A glutamate on one of the target's helices sits where charged, aliphatic and aromatic side chains of the starting nanobody converge. The target is a bacterial plasmid stabilization protein. All structures and changes in binding described here are predictions, not measurements.

Target sequence: MNYAFHPEALQEYLDGVSWYAHISPRVAEAFILDAEGAIERILTHPRAWPVLEDDVRRCLLKRFPFAIYYCIEDAAITLYAVMHTSRRPGYWRSRTE

Starting nanobody: QVQLQESGGGLEQAGDSLRLSCAASGLTSSSYGMGWFRQAPGKEREFVAYIGGSSGRTYYTNSVKGRFTISRDNAKNTVYLQMNSLKPEDTAVYYCARILSPLLVHRQEYLYYWGQGTQVTVSS

The two are predicted to dock like this:
Amino acid sequence: MNYAFHPEALQEYLDGVSWYAHISPRVAEAFILDAEGAIERILTHPRAWPVLEDDVRRCLLKRFPFAIYYCIEDAAITLYAVMHTSRRPGYWRSRTE
Amino acid sequence: QVQLQESGGGLEQAGDSLRLSCAASGLTSSSYGMGWFRQAPGKEREFVAYIGGSSGRTYYTNSVKGRFTISRDNAKNTVYLQMNSLKPEDTAVYYCARILSPLLVHRQEYLYYWGQGTQVTVSS
Repeated sequence: MNYAFHPEALQEYLDGVSWYAHISPRVAEAFILDAEGAIERILTHPRAWPVLEDDVRRCLLKRFPFAIYYCIEDAAITLYAVMHTSRRPGYWRSRTE
Repeated sequence: QVQLQESGGGLEQAGDSLRLSCAASGLTSSSYGMGWFRQAPGKEREFVAYIGGSSGRTYYTNSVKGRFTISRDNAKNTVYLQMNSLKPEDTAVYYCARILSPLLVHRQEYLYYWGQGTQVTVSS
């Protein structure tokens, strides 16, 4: 199944990588692997997570305090947020227009 | 420690074919992406091709689509770049890299594992 990042979700992902890279390359590497693992689980089992609202679903990372918000649209997946779990829910709603 | 070693570079004529290999060792994870970058004299290193680990998805820069094919042999822990219909503009040092995410192919500061490079020269 194909997927794409909303531009703001891509920036959130890259910001996370940059943040952890300031700690060390090893921590950044672990974050990338955790995020890529979450994306792989979404692509393999896109309907495994419940719809929260407006067809948006959420997959939590296993090691890092982030969640990936996504929708399934015509056999493709759009990733709308790579959200640190301390952020206010729903800030990404305008991205699903 | 991850070590990457390219081989197969050489001098070719325009229109010829060449296959590059990248042998990997010291890997601590079995599911990872790999790719090829190239650097022509006086230019920045640029993305060429990517192959995903478990997904097997491939992506190519536009100038090589239809001419280059990336593949991997997981049993040998080796990635290949088959380069057909070579052009003088393909002249560069070719590097393989461990690419943990295809989203990072244009953010080389987050790619930590590189080979030493192999020279490909294409004469007209």

Numbering is sequential along each chain, with no antibody scheme. That glutamate, target Glu29, forms a salt bridge with binder Arg98 and also meets binder Leu100 and Tyr113. CDR3 supplies most of the starting interface, while CDR2 reaches the target's Glu40 and N-terminus. Every mutation is in the binder and is made on the running best, initially the starting nanobody.

Affinity annotation (L100I/L104K): predicted decline from the running best. In CDR3, Leu100 lies against target Glu29, Ile32 and Leu33, and Leu104 against target Ile32. The variant cannot be placed reliably. Burying a lysine charge may be costly, but the paired mutations cannot be separated.

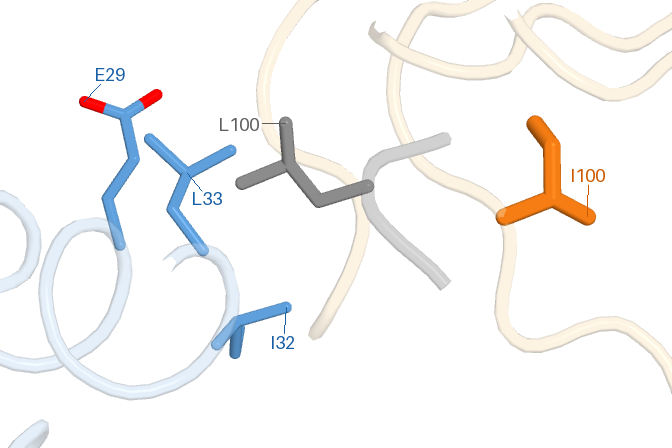
L100I, overlaid on the earlier pose beside target Glu29, Ile32 and Leu33, with the old side chain gray, the new one orange and the target's residues blue. Dashes in these pictures mark polar contacts in a single prediction; a bond that most other predictions lack is treated as absent in the text.

Applied to this binder, S31K is predicted to be neutral. Neither serine nor lysine at this CDR1 position holds a steady contact with the target. Some CDR3 packing shifts, with no net benefit, and the starting design stays.

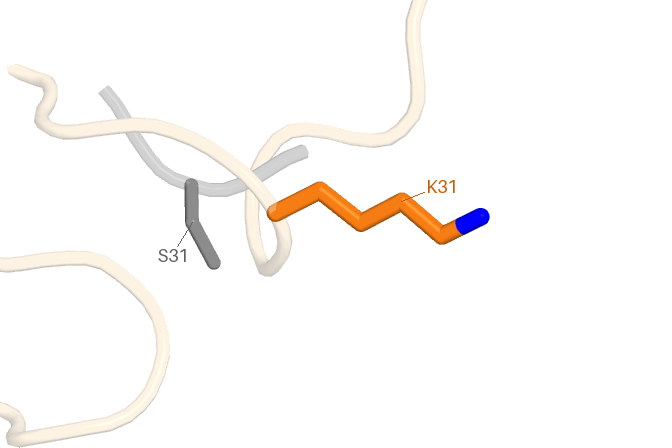
S31K, with no target residue near enough to draw.

With the running best as the baseline, L103W raises predicted affinity sharply. Leu103 in CDR3 rests on target Phe5, Leu10 and Tyr13. Tryptophan keeps these partners and adds packing and a hydrogen bond with target Tyr3. The broad indole probably fills this aromatic patch better, outweighing the loss of binder Ser54's bond to target Glu40 and binder Tyr113's contacts with target Glu29. L103W is carried forward.

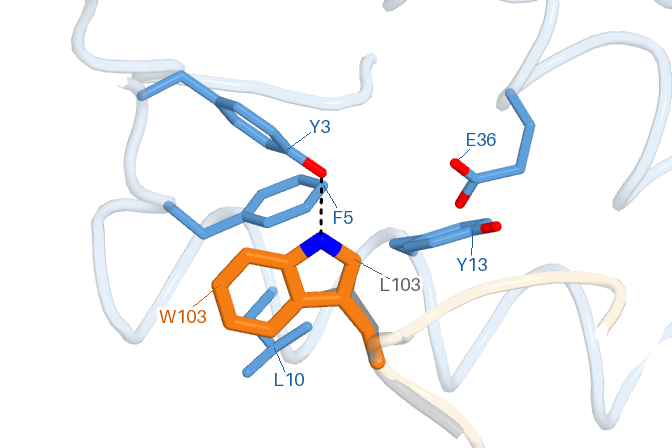
L103W among target Tyr3, Phe5, Leu10, Tyr13 and Glu36.

Affinity annotation (W103P): steep predicted decline. The indole's packing and its bond to target Tyr3 are removed, and no dependable pose remains. Proline is probably too small to cover the patch, and it also constrains the loop backbone.

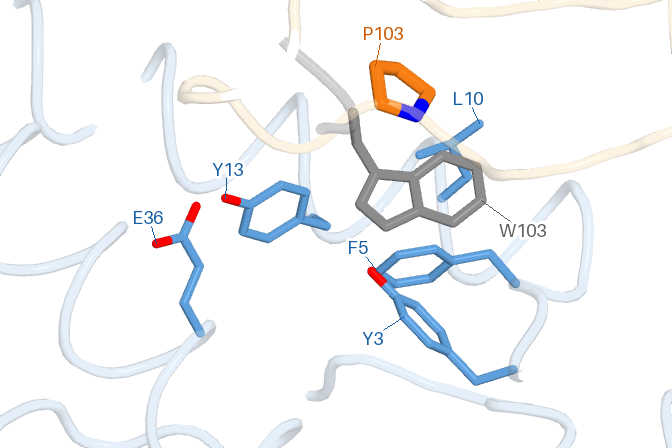
W103P with target Tyr3, Phe5, Leu10, Tyr13 and Glu36.

L100I/Y112Q is predicted to be detrimental to binding. Ile100 keeps leucine's partners. Further along CDR3, Tyr112 lies on target Pro25 and Glu29, whereas glutamine finds no lasting contact. That lost packing is a plausible cause, although this variant alone cannot establish it.

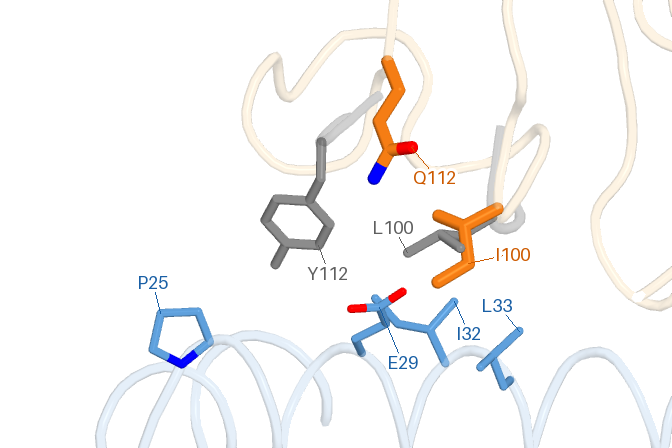
L100I/Y112Q near target Pro25, Glu29, Ile32 and Leu33.

L100I/Y112F keeps predicted affinity at baseline and is not adopted. Ile100 again matches leucine's contacts, and Phe112 preserves the packing on target Pro25 and Glu29, so the tyrosine hydroxyl appears dispensable. This variant and the previous one differ only at position 112, which ties their gap to glutamine versus phenylalanine.

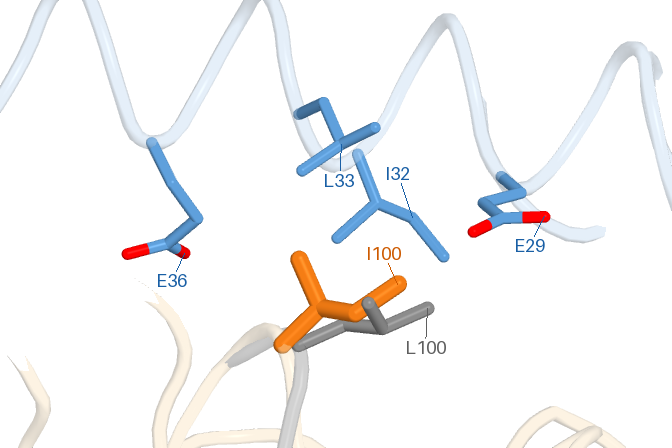
L100I beside target Glu29, Ile32, Leu33 and Glu36.

Affinity annotation (G52K): large predicted decline. Gly52 in CDR2 has no steady partner. Lysine forms salt bridges with target Glu36 and Glu40 and a hydrogen bond to the Glu36 backbone. These contacts look favorable and do not explain the result, a reminder that added salt bridges need not improve a design.

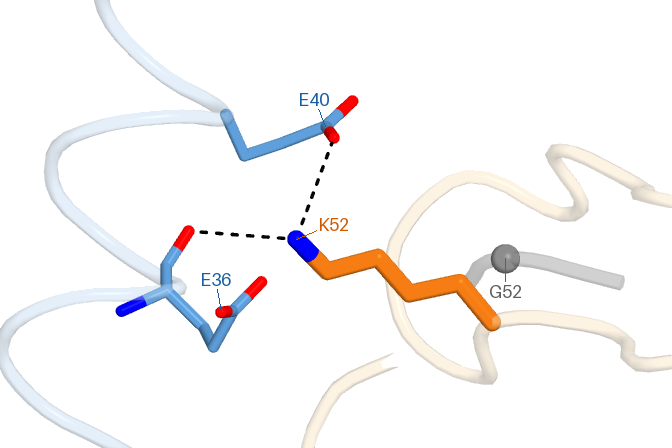
G52K with target Glu36 and Glu40.

Applied to this binder, Y110H is predicted to be strongly detrimental. Tyr110 in CDR3 covers target Val17 and Ala21, and with histidine the binding pose becomes uncertain. The smaller, more polar ring is probably a poor match for this nonpolar helix surface.

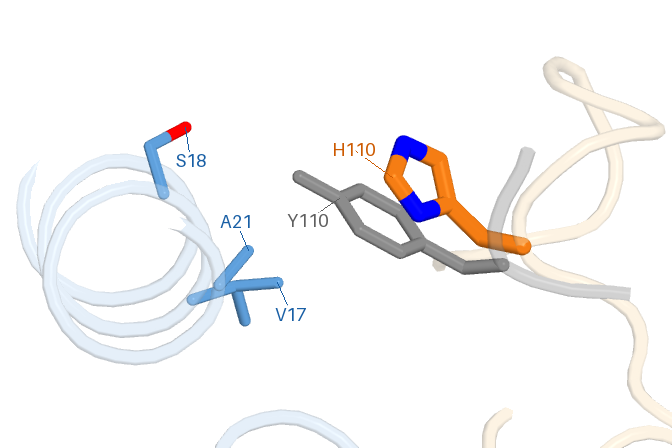
Y110H, overlaid on the earlier pose near target Val17, Ser18 and Ala21.

Against the running best, S101G lowers predicted affinity greatly. Ser101 in CDR3 hydrogen-bonds to target Tyr13 and Glu36, while the glycine variant has no trustworthy placement. Losing the hydroxyl likely removes a polar anchor, and glycine may loosen the loop as well.

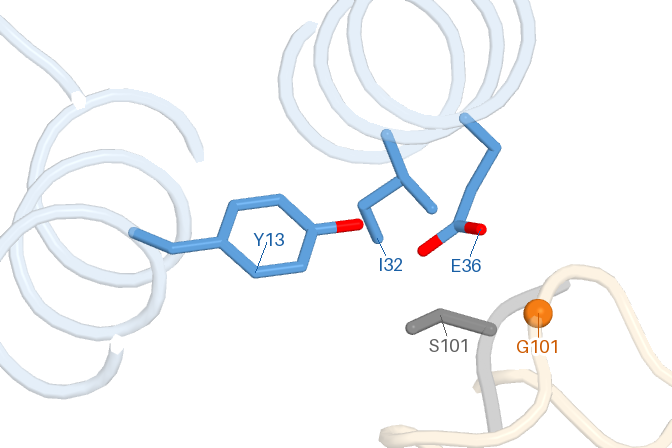
S101G near target Tyr13, Ile32 and Glu36.

Affinity annotation (Y112E): large predicted decline. The ring lying on target Pro25 and Glu29 gives way to a carboxylate, and the model no longer settles on a pose. Repulsion from target Glu29 may compound the lost packing.

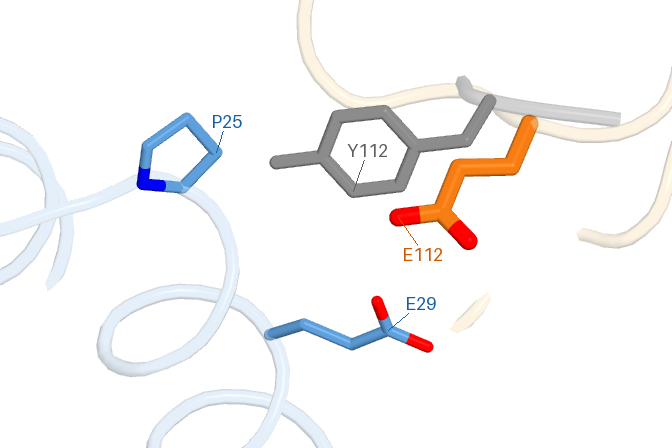
Y112E, overlaid on the earlier pose beside target Pro25 and Glu29.

Y110F/Y112R is predicted to be beneficial for binding. Phe110 keeps target Val17 and trades Ala21 for Ala28, Glu29 and Ile32, a largely nonpolar setting that should suit a ring without a hydroxyl. Arg112 gives up tyrosine's packing for a salt bridge with target Glu29, despite the like charge of target Arg26 nearby, and binder Arg98 loses its own bridge to Glu29. Elsewhere, binder Ser55, Arg57 and Leu104 gain contacts with target Glu40, Asn2 and Leu14, respectively. Neither mutation can be credited alone, and both are carried forward.

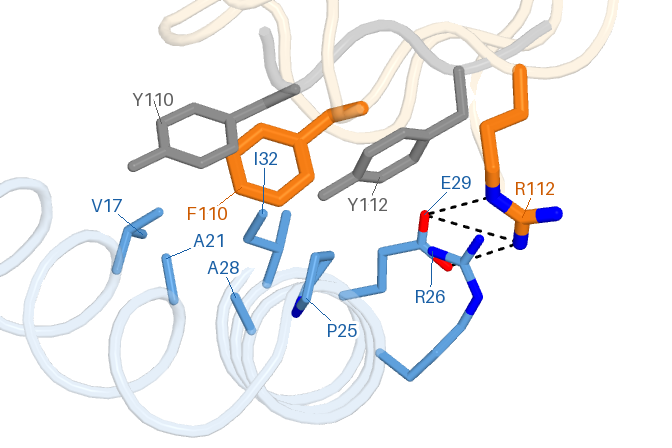
Y110F/Y112R with target Val17, Ala21, Pro25, Arg26, Ala28, Glu29 and Ile32.

G52R leaves predicted affinity at the new baseline, so Gly52 stays. Where glycine makes no contact, arginine bonds to target Tyr3, pairs with Glu36 and lies against Glu40. As with lysine on the earlier background, reaching these acidic residues brings no gain. The contacts do not reveal why arginine is better tolerated.

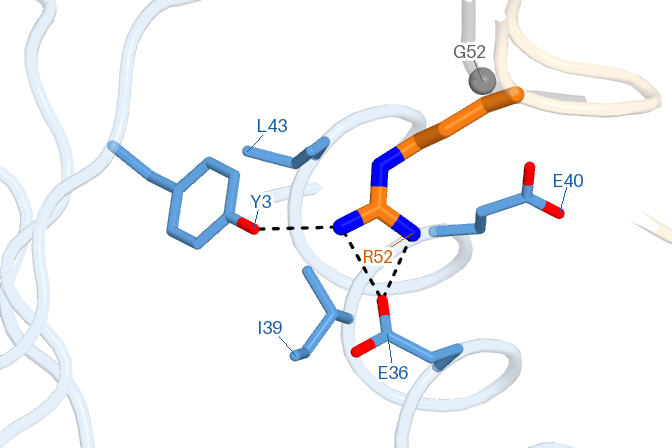
G52R among target Tyr3, Glu36, Ile39, Glu40 and Leu43.

Affinity annotation (R107Y): predicted decline. Arg107 in CDR3 only grazes target Ser18 and Ala21, and tyrosine holds no steady contact. Binder Leu104 loses target Val17 and binder Phe110 loses target Glu29, suggesting an indirect effect through the shape of the loop.

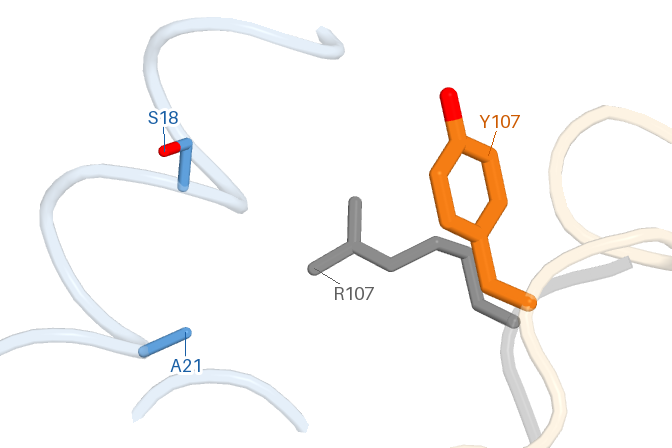
R107Y near target Ser18 and Ala21.

Applied to this binder, Y59R is predicted to be neutral and is not kept. Tyr59 in CDR2 just brushes target Tyr3, and arginine finds no partner. The backbones of binder Gly53 and Ser54 gain bonds to target Glu40, and binder Arg57 switches its bond from target Asn2 to Tyr3, to no net effect.

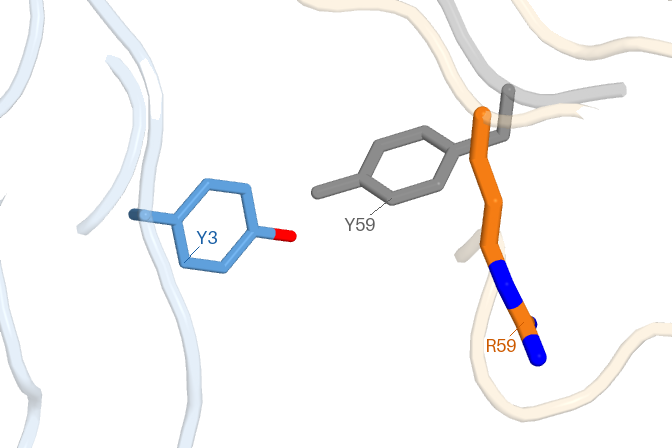
Y59R beside target Tyr3.

With the running best as the baseline, L104D lowers predicted affinity severely. Leu104 now nestles against target Leu14, Val17 and Ile32, and the aspartate variant cannot be positioned with confidence. A carboxylate would shed water here with no countercharge among those residues to compensate.

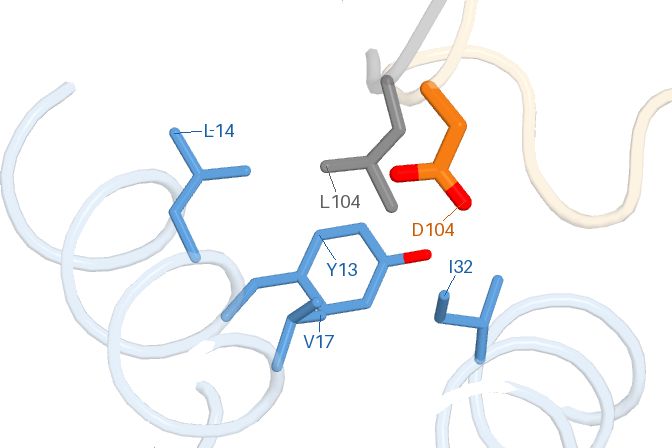
L104D, overlaid on the earlier pose near target Tyr13, Leu14, Val17 and Ile32.

Affinity annotation (S31T/L104R): large predicted decline. Ser31 has no steady contact to lose, whereas Leu104 occupies the same hydrophobic patch, and again no reliable pose emerges. The pair is not separated, but every variant with a charge at 104 fares worse, which suggests the patch disfavors either sign.

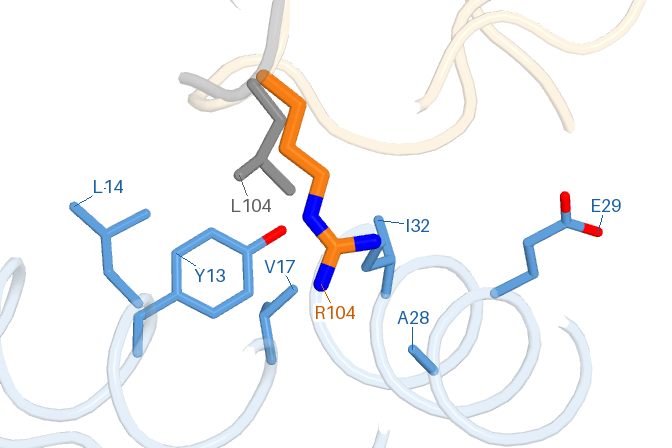
L104R, overlaid on the earlier pose near target Tyr13, Leu14, Val17, Ala28, Glu29 and Ile32.

P102G is predicted to be highly detrimental to binding. Pro102 in CDR3 makes only glancing contact with target Glu36, yet the glycine variant loses a well-defined pose. Proline's rigidity probably holds its binder neighbors, Ser101 and Trp103, in position.

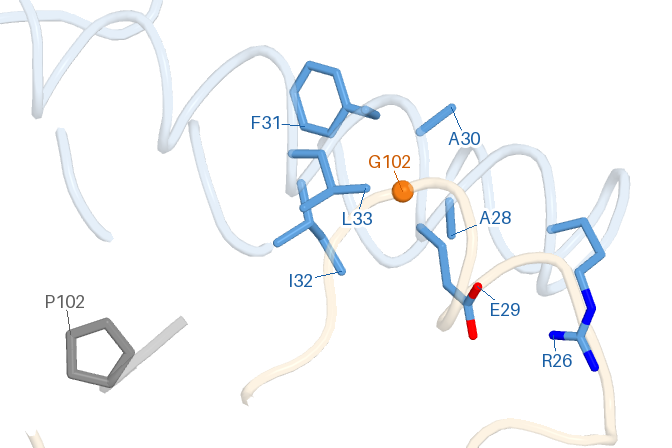
P102G, overlaid on the earlier pose, with target residues including Arg26, Glu29, Ile32 and Leu33.

Relative to the running best, S31K raises predicted affinity. Position 31 still has no steady target contact as serine or lysine, but binder Arg98 regains its salt bridge with target Glu29. The effect may be indirect or reflect attraction to the acidic helix; the contacts leave this open. A mutation that is neutral in the starting design thus helps on this background, and it is carried forward.

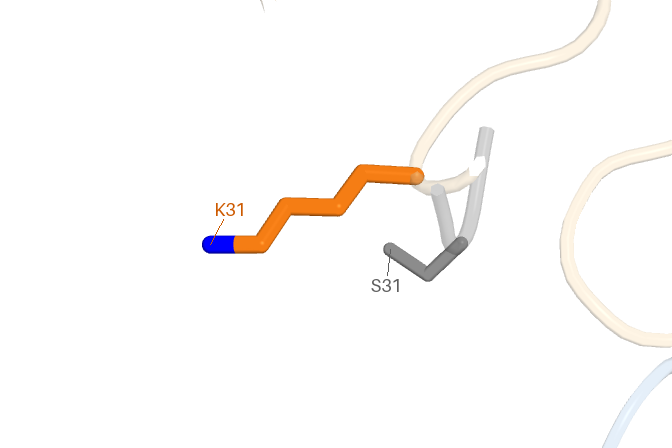
S31K, with no target residue within drawing range.

Affinity annotation (W103P, on the updated background): large predicted decline. Tryptophan's bond to target Tyr3 and its packing on Tyr3, Phe5, Leu10 and Tyr13 are removed, and the pose is again unresolved. The mutations gained in between evidently cannot compensate.

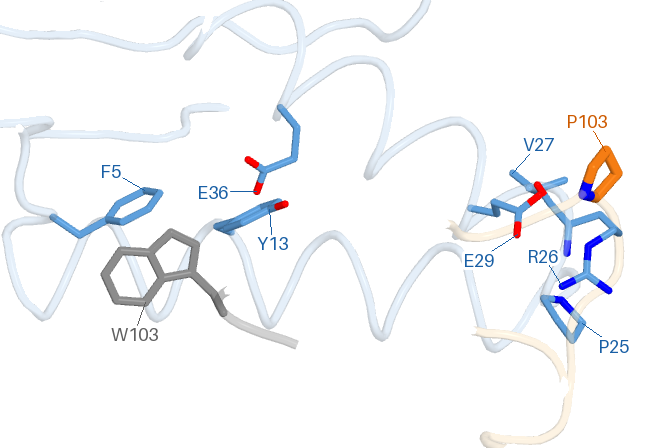
W103P, overlaid on the earlier pose, with target residues including Phe5, Tyr13, Glu29 and Glu36.

The overall best design carries S31K/L103W/Y110F/Y112R. It is predicted to bind far better than the start, with a confidently modelled interface.

Final nanobody: QVQLQESGGGLEQAGDSLRLSCAASGLTSSKYGMGWFRQAPGKEREFVAYIGGSSGRTYYTNSVKGRFTISRDNAKNTVYLQMNSLKPEDTAVYYCARILSPWLVHRQEFLRYWGQGTQVTVSS

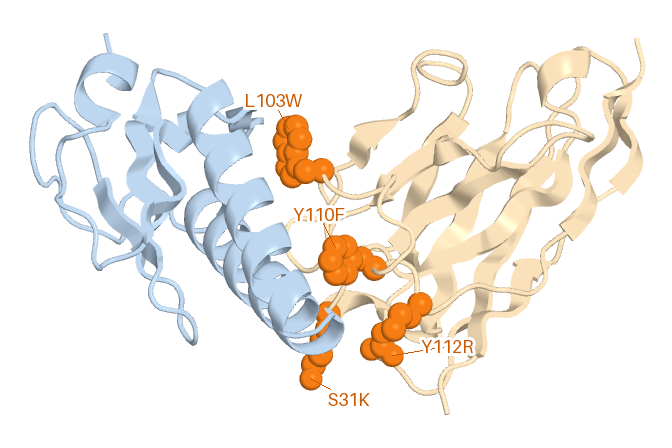
The final complex, with the target pale blue, the binder pale orange and side chains that differ from the start as orange spheres.

Against this target, the predictions favor a hydrophobic CDR3 with a few well-placed polar groups. Binder position 103 is best served by tryptophan, covering target Tyr3, Phe5, Leu10 and Tyr13. Position 104 favors leucine against target Leu14, Val17 and Ile32, position 110 a phenylalanine or tyrosine ring over target Val17, and position 100 leucine or apparently isoleucine over target Ile32 and Leu33. Binder Ser101 should keep its hydroxyl for target Tyr13 and Glu36, and binder Pro102 and Arg107 are worth keeping, probably for loop shape.

Target Glu29 pairs with binder Arg98 and needs a suitable neighbor at 112, either an aromatic ring or, alongside Phe110, arginine. CDR2 serines at 54 and 55 bond to target Glu40, and lysine at binder position 31 helps only in context. The predictions argue against charge at 104, glutamate or glutamine at 112, histidine at 110, proline at 103 and glycine at 101 or 102. They also give no reason to replace binder Gly52 with a basic residue, however attractive its salt bridges look.